Client: My target is a bacterial acyltransferase: MINNNAVIISDQLTISIGKLCLIGLNFNVINSDFHGIEKNSRRGQASVKRKDVTIGDNVFVGNNVSILKGVIVGNNVVIANGSIVTKSIPDNAIVGGNPARIIRYL

My starting design is a 70-residue minibinder: GLLFAAEELLRPKRVELYPDRVIITLPSGATFTIDVPNEDPRFGFDEAEIRRDGDRVVITVPRVPRPPPQ

Predicted complex (target, then binder):
């Protein structure tokens, strides 16, 4: 009997957004050739690497914000207009810039 | 600037699929774009699924194999 548990060679992007979030215009999830540079080296997998984006609760996302695949945004966060978010953001932070940095905590 | 509540994504006006991006247009006219360049031409976006999971909005965009070009 052939066991059909083989890994499906397909790529999937999942974006999860918590409650009480407000999102500005032109929100983008983007990929960078240098970010997540571990292409197919992980455990011998042959498919394109998939990286999910998670946005927590009570997050304000300004206009023209881009977030790299794989970023996790915590709860109660403000992302300023025009930010390029390359790293995960802890809870209760205000971030901005390109690349985004923590400006202060709430 | 125009802001939208993330829950509006559960009622999209239009979902457009391109080889390297997905554009979700809301009834308000606002857009939510997933702009991920296609690094592997053997794959493309097929469909976007937008669902509620508890209190969360979850968008799933699978890439599926495309037929090879002739």
């Amino acid at each position: 009997m052939i066991n059909n548990n083989a890994v499906i060679i397909s790529d999937q992007l999942t974006i999860s957004i918590g409650k009480l979030c407000l999102i500005g215009l032109n929100f983008n999830v983007i990929n960078s050739d240098f970010h997540g540079i571990e292409k197919n080296s992980r455990r011998g997998q042959a498919s394109v690497k998939r990286k999910d984006v998670t946005i927590g609760d009570n997050v304000f996302v300004g206009n023209n914000v881009s977030i790299l695949k794989g970023v996790i945004v915590g709860n109660n966060v403000v992302i300023a207009n025009g930010s390029i978010v390359t790293k995960s953001i802890p809870d209760n932070a205000i971030v901005g810039g390109n690349p985004a940095r923590i400006i202060r905590y709430l | 600037g125009l802001l939208f509540a993330a829950e509006e994504l559960l009622r999209p006006k239009r979902v457009e699929l391109y080889p390297d991006r997905v554009i979700i247009t809301l009834p308000s006219g606002a857009t939510f774009t997933i702009d991920v360049p296609n690094e592997d031409p053997r794959f493309g976006f097929d469909e976007a699924e937008i669902r509620r999971d508890g209190d969360r909005v979850v968008i799933t965009v699978p890439r599926v194999p495309r037929p090879p070009p002739q």

Where does it sit?

Consultant: It pairs backbone to backbone with two target stretches, Asp11 to Ile17 and Phe27 to Val29, while its opening loop and helix lie along target Cys21 to Leu25. Its side chains cover a hydrophobic patch formed by target Ile15, Ile17, Ile23 and Phe27. All structures and binding effects here are computed, not measured. Residues are the binder's unless marked as the target's.

Client: Does the Phe4Leu, Thr33Trp variant bind less well than the start?

Consultant: Yes, less well in the prediction. Leu4 keeps the backbone hydrogen bond to target Ile23 but loses the ring's packing there. Trp33 adds contacts with target Asn28 and Val29, apparently without compensating. The start remains the incumbent, the design each variant builds on.

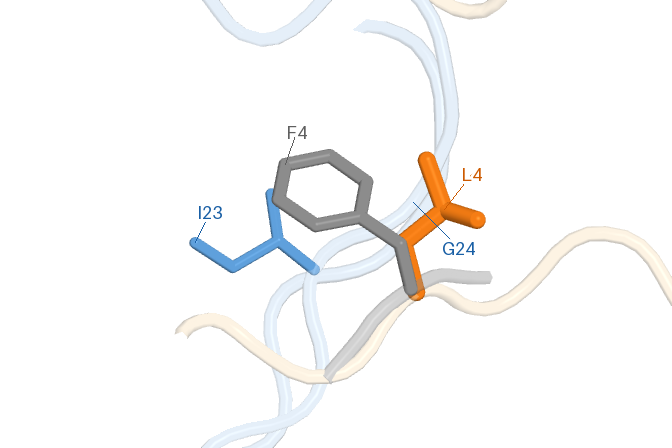
Phe4Leu beside target Ile23 and Gly24, with the old side chain gray, the new one orange and target residues blue. In every panel, a dashed line is a polar contact in that particular model; the text follows the consensus of the predictions, so the two can differ.

Client: Is Leu2Pro, Ala6Gly, Asp35Thr, Ile59Met enhancing, neutral or detrimental?

Consultant: Detrimental to predicted affinity. Thr35 adds a backbone bond to target Asn31 and Met59 rests against target Ile15, but Gly6 lacks the methyl that covered target Ile17. Glycine may also loosen the helix.

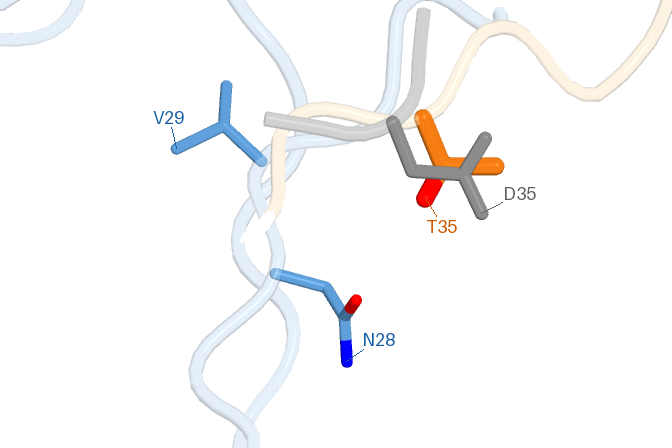
Asp35Thr beside target Asn28 and Val29.

Client: Ala5Arg, Glu39Ala, Ile59Asn, Arg63Glu: stronger or weaker?

Consultant: Far weaker by prediction, with no reliable placement. Possibly polar Asn59 suits the hydrophobic patch poorly, and Glu63 repels target Asp11.

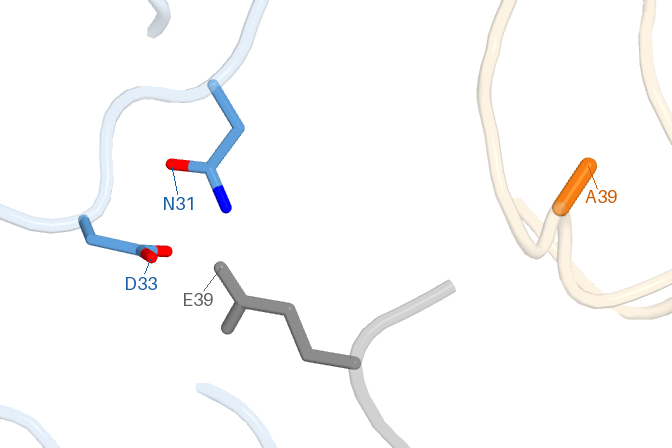
Glu39Ala, overlaid on the earlier design's pose, near target Asn31 and Asp33.

Client: Does binding drop with Phe32Asn, Asp35Tyr, Glu39Leu, Ile59Val?

Consultant: Yes, modelled binding drops sharply. Phe32 covers the whole hydrophobic patch, whereas small, polar Asn32 only grazes it. That plausibly outweighs Tyr35's new packing against target Asn28 and Ile30.

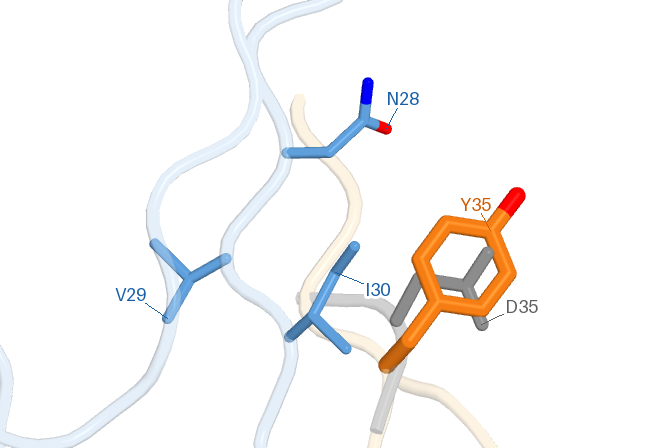
Asp35Tyr with target Asn28, Val29 and Ile30.

Client: Does Ala6Phe, Asp40Phe, Phe43Leu, Arg63His bind more tightly or more loosely?

Consultant: Much more loosely, as computed. Phe6 extends to target Gly18 and Lys19, but His63 loses the backbone bond to target Asp11, and Leu43 leaves target Ser10. No single cause is isolated.

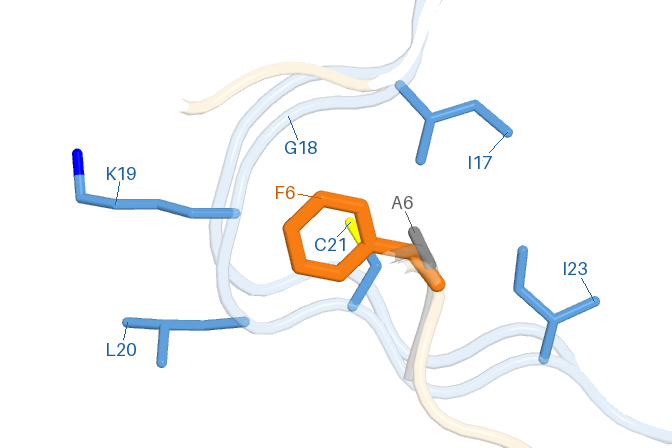
Ala6Phe with target Ile17, Gly18, Lys19 and Cys21.

Client: Does Ala6Leu, Glu7Ala bind less well than the incumbent?

Consultant: Yes, far less well in the model. Leu6 still touches target Ile17 but loses the backbone bond to target Cys21, perhaps because its bulk displaces the helix. Ala7 also removes a negative charge near target Lys19.

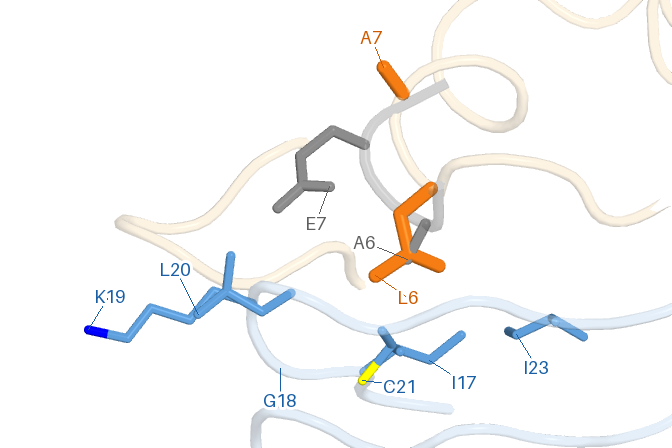
Ala6Leu and Glu7Ala near target Ile17, Lys19 and Cys21.

Client: How would you classify Ala6Trp, Arg63Gln?

Consultant: Detrimental, by prediction. Trp6 spreads over target Gly18 to Cys21 but abandons target Ile17, suggesting that the ring cannot fit where the methyl sits. Gln63 retains only the backbone bond to target Asp11.

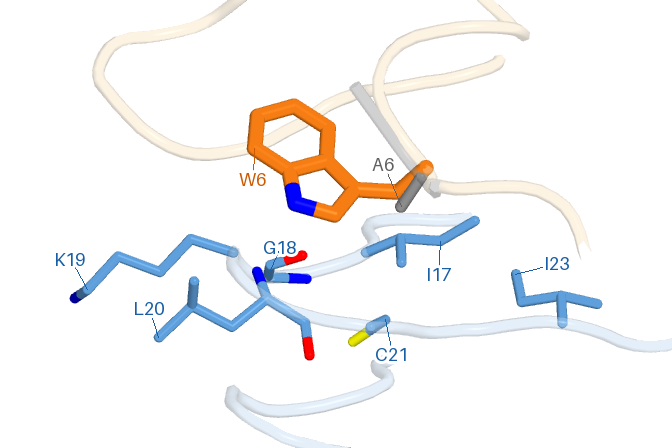
Ala6Trp along target Ile17 to Cys21.

Client: Stronger or weaker with Asp35Trp, Arg56Ser, Thr60Phe, Arg63Lys?

Consultant: Predicted binding is weaker. Short Ser56 loses arginine's hydrogen bonds to target Ser16 and Ile55 and its salt bridge to target Asp57, while Lys63 slips from target Asp11. Gains such as Trp35 against target Ile30 seem insufficient.

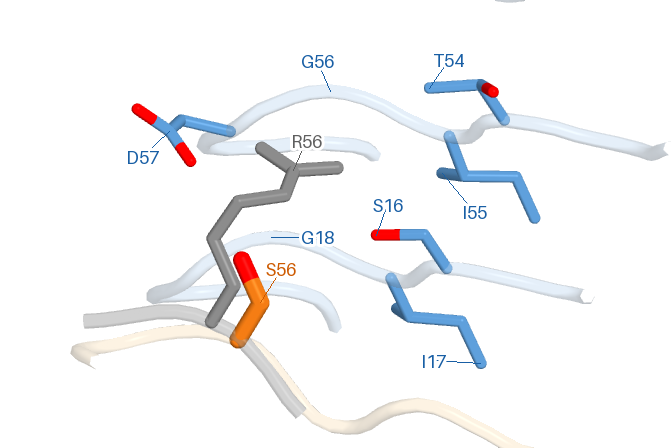
Arg56Ser with target Ser16, Ile55 and Asp57.

Client: Judge Thr33Trp, Val57Trp: does binding drop?

Consultant: Yes, steeply in the prediction, and no dependable complex emerges. Val57 pairs with the backbone of target Ile17, where tryptophan may be too large, though Trp33 could share the blame.

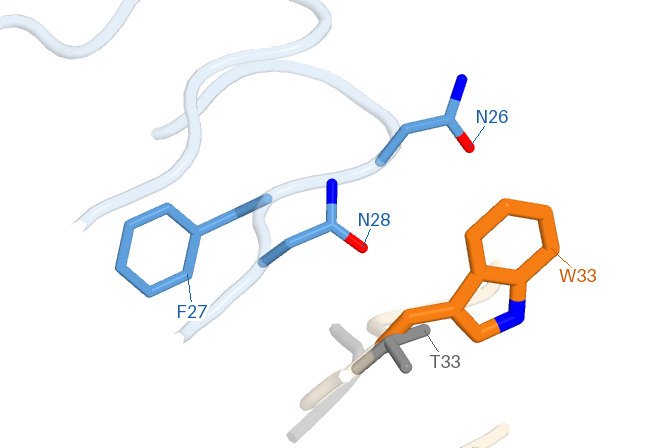
Thr33Trp beside target Asn26, Phe27 and Asn28.

Client: Is Gly1Ala, Leu3Pro, Arg56Met, Arg63Gly tighter or looser?

Consultant: Neither; it is expected to bind about as well. Met56 gives up the polar network but still touches target Ile17, and Gly63 keeps its backbone bond. New contacts, Ala1 with target Leu25 and Pro3 with target Leu22, may offset the losses.

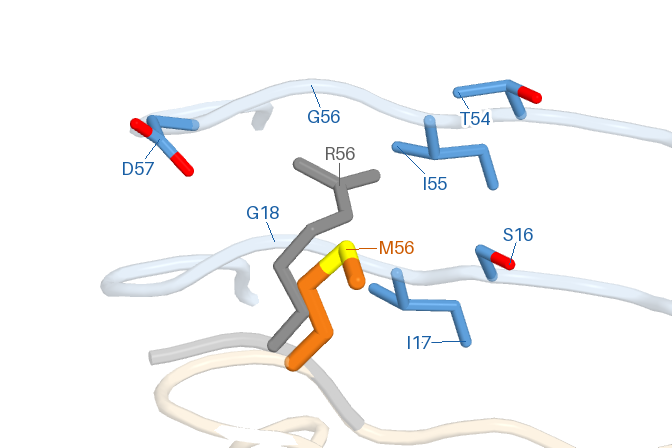
Arg56Met with target Ser16, Ile17 and Asp57.

Client: Does Leu3Ile, Ala6Phe, Leu9Asn, Ala30Ile bind less well?

Consultant: Yes, far less well as modelled, with a pose too uncertain to read. Phe6 may crowd the site, and Asn9 may destabilize the helix.

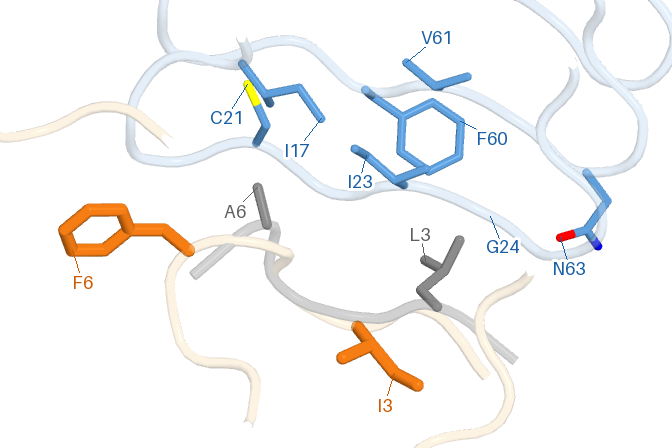
Leu3Ile and Ala6Phe with target Ile17, Ile23 and Phe60.

Client: Is Leu3Tyr, Phe32Leu, Val36Ile, Glu49Val enhancing, neutral or detrimental?

Consultant: Enhancing, by prediction, so all four mutations enter the incumbent. Tyr3 keeps leucine's contacts with target Ile23 and Phe60, and its larger ring reaches target Gly24, Gly62 and Asn63. Arg63 gains a salt bridge to target Asp11. Meanwhile, Leu32 packs only against target Phe27, Ile36 leaves target Lys69, and Val49 makes no lasting contact. Tyrosine's wider coverage may help, but its share is not isolated.

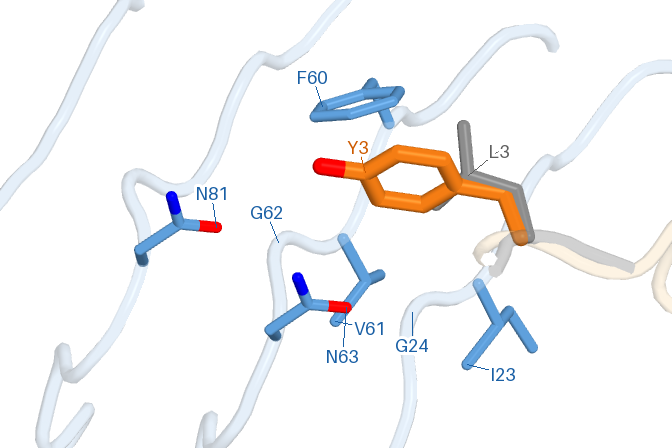
Leu3Tyr with target Ile23, Gly24, Phe60, Gly62 and Asn63.

Client: Leu2Asn, Asp35Ile: stronger or weaker?

Consultant: Stronger in the model, and both mutations are carried forward. Ile35 keeps the contacts with target Val29 and Ile30 and adds a backbone bond to target Asn31. Isoleucine favors strands and plausibly suits hydrophobic target Ile30 better than a carboxylate does. Position 2 only brushes the target either way, though it could contribute.

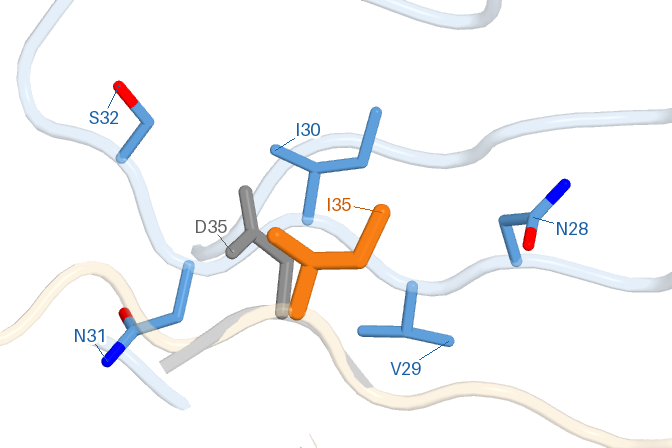
Asp35Ile along target Asn28 to Ser32.

Client: Does binding drop with Ile59Leu, Val61Phe?

Consultant: Yes, computed binding drops. Both side chains gain packing against target Ile15, and Phe61 against target Leu13, but Arg63 loses its backbone bond to target Asp11. The extra bulk may lift the strand's end.

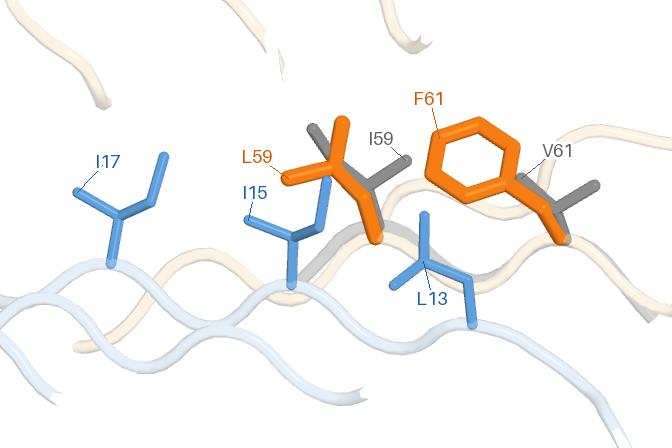
Ile59Leu and Val61Phe with target Leu13, Ile15 and Ile17.

Client: Does Asn2Pro, Tyr3Ile, Ala6Pro, Pro62Arg bind more tightly or more loosely?

Consultant: Neither; predicted binding is similar. Ile3 trades target Ile23 and Gly24 for target Leu22. Compact Pro6 still meets target Ile17 but, lacking an amide hydrogen, loses the bond to target Cys21. Pro2 on target Leu25 and Arg62 on target Ser10 and Gln12 may compensate. The incumbent stays.

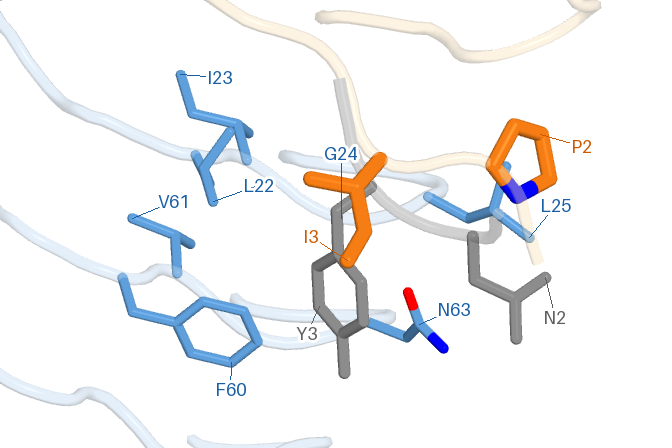
Tyr3Ile and Asn2Pro with target Leu22, Leu25 and Phe60.

Client: Does Tyr3Glu, Ala5Trp bind less well?

Consultant: No, about as well in the prediction, so neither mutation is kept. Glu3 exchanges tyrosine's contacts for target Leu22, while Trp5 lies across target Leu20 to Leu22. One aromatic surface may be making up for another.

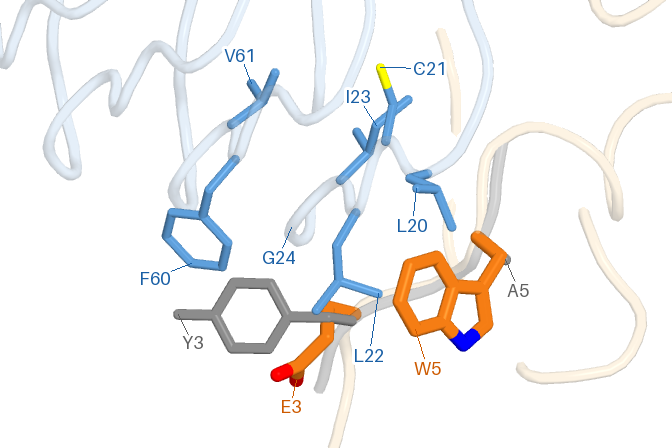
Tyr3Glu and Ala5Trp with target Leu20, Leu22 and Phe60.

Client: How would you classify Ala30Arg, Ile34Gln, Ile59Trp, Val61Thr?

Consultant: Strongly detrimental, as computed. The mutated positions keep their contacts, but Thr31 loses a backbone bond to target Phe27. Polar Gln34 and bulky Trp59 both press on target Ile15, probably a poor match for that hydrophobic spot.

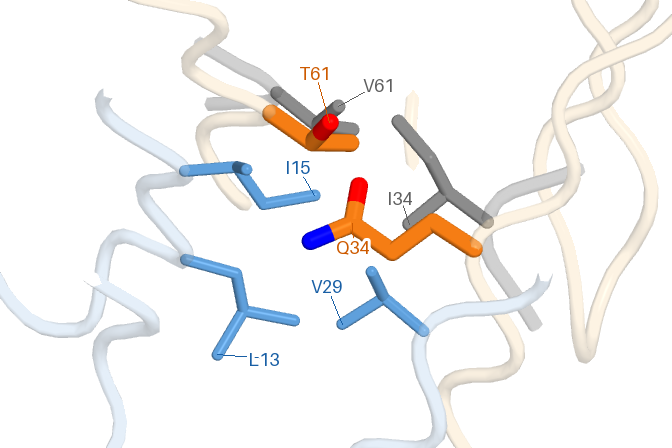
Ile34Gln and Val61Thr with target Leu13, Ile15 and Val29.

Client: Leu32Phe, Ile35Phe, Arg56Leu, Val58Phe: stronger or weaker?

Consultant: Much weaker, by prediction. Each phenylalanine adds packing, while Leu56 loses the bonds to target Ser16, Ile55 and Asp57. The Met56 variant tolerates that loss, so the contacts do not fully explain this result.

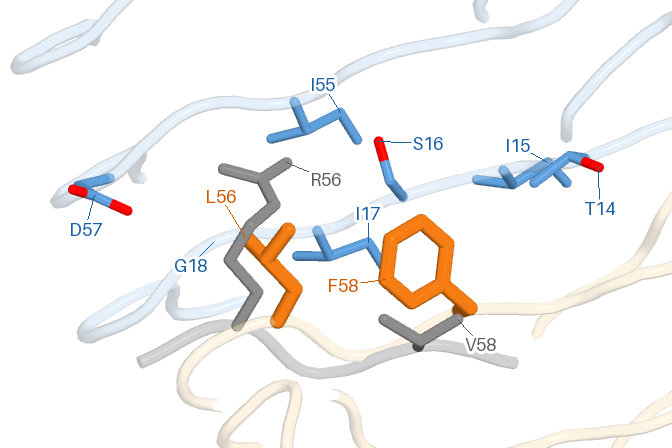
Arg56Leu and Val58Phe with target Thr14, Ser16 and Asp57.

Client: Does binding drop with Leu32Pro, Thr33Ile, Ile34Pro, Arg56Asn?

Consultant: Yes, modelled binding falls heavily, with no trustworthy pose. The prolines probably disrupt the strand that pairs with target Phe27 to Asn31, and Asn56 lacks arginine's reach and charge.

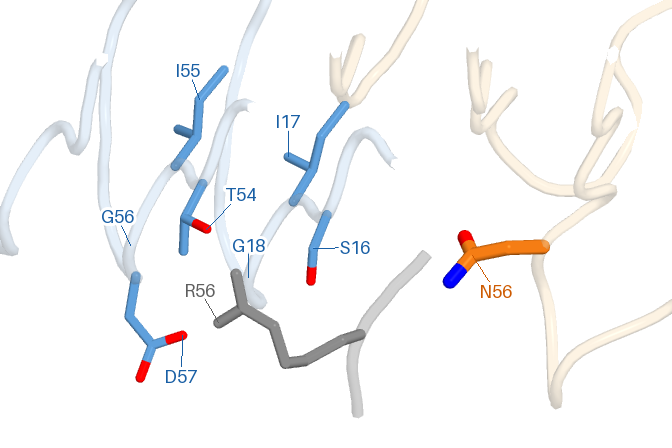
Arg56Asn, overlaid on the earlier design's pose, near target Ser16, Ile55 and Asp57.

Client: Which design is best overall?

Consultant: The one carrying Leu2Asn, Leu3Tyr, Phe32Leu, Asp35Ile, Val36Ile and Glu49Val, predicted to bind far better than the start, with a confidently modelled interface: GNYFAAEELLRPKRVELYPDRVIITLPSGATLTIIIPNEDPRFGFDEAVIRRDGDRVVITVPRVPRPPPQ

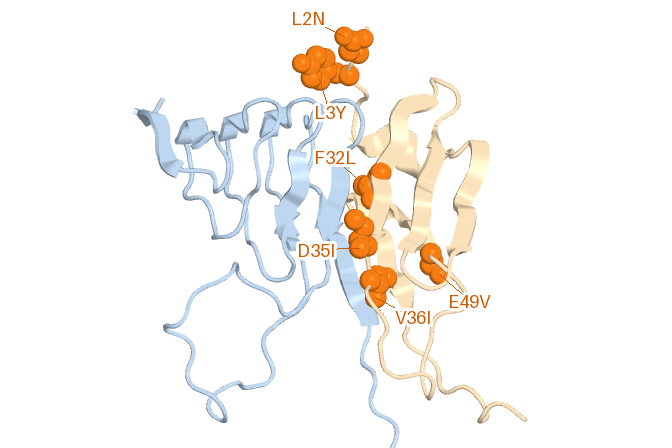
The final complex, with the target pale blue, the binder pale orange and side chains that differ from the start as orange spheres.

Client: What does this target want from a binder?

Consultant: The predictions favor two well-paired strands: binder residues 31 to 35 along target Phe27 to Asn31, and binder residues 57 to 63 along target Ile17 to Asp11. They favor moderate aliphatic side chains there, with Leu32, Ile34, Ile35 and Ile36 meeting target Phe27, Ile15, Ile30 and Leu13 respectively, and with Val57, Ile59 and Val61 retained.

Near the binder's start, they favor a compact residue at 6 and aromatic cover for target Ile23 from Tyr3 and Phe4, although Tyr3 appears replaceable when neighbors add packing. Arg56 and Arg63 complement target Asp57 and Asp11, but neither looks indispensable.

They disfavor bulk at 6, 57 and 61, replacing Ile59, and polar residues or proline at 32 and 34. Every variant combines mutations, so these preferences remain inferences, and added contacts alone do not ensure better predicted binding.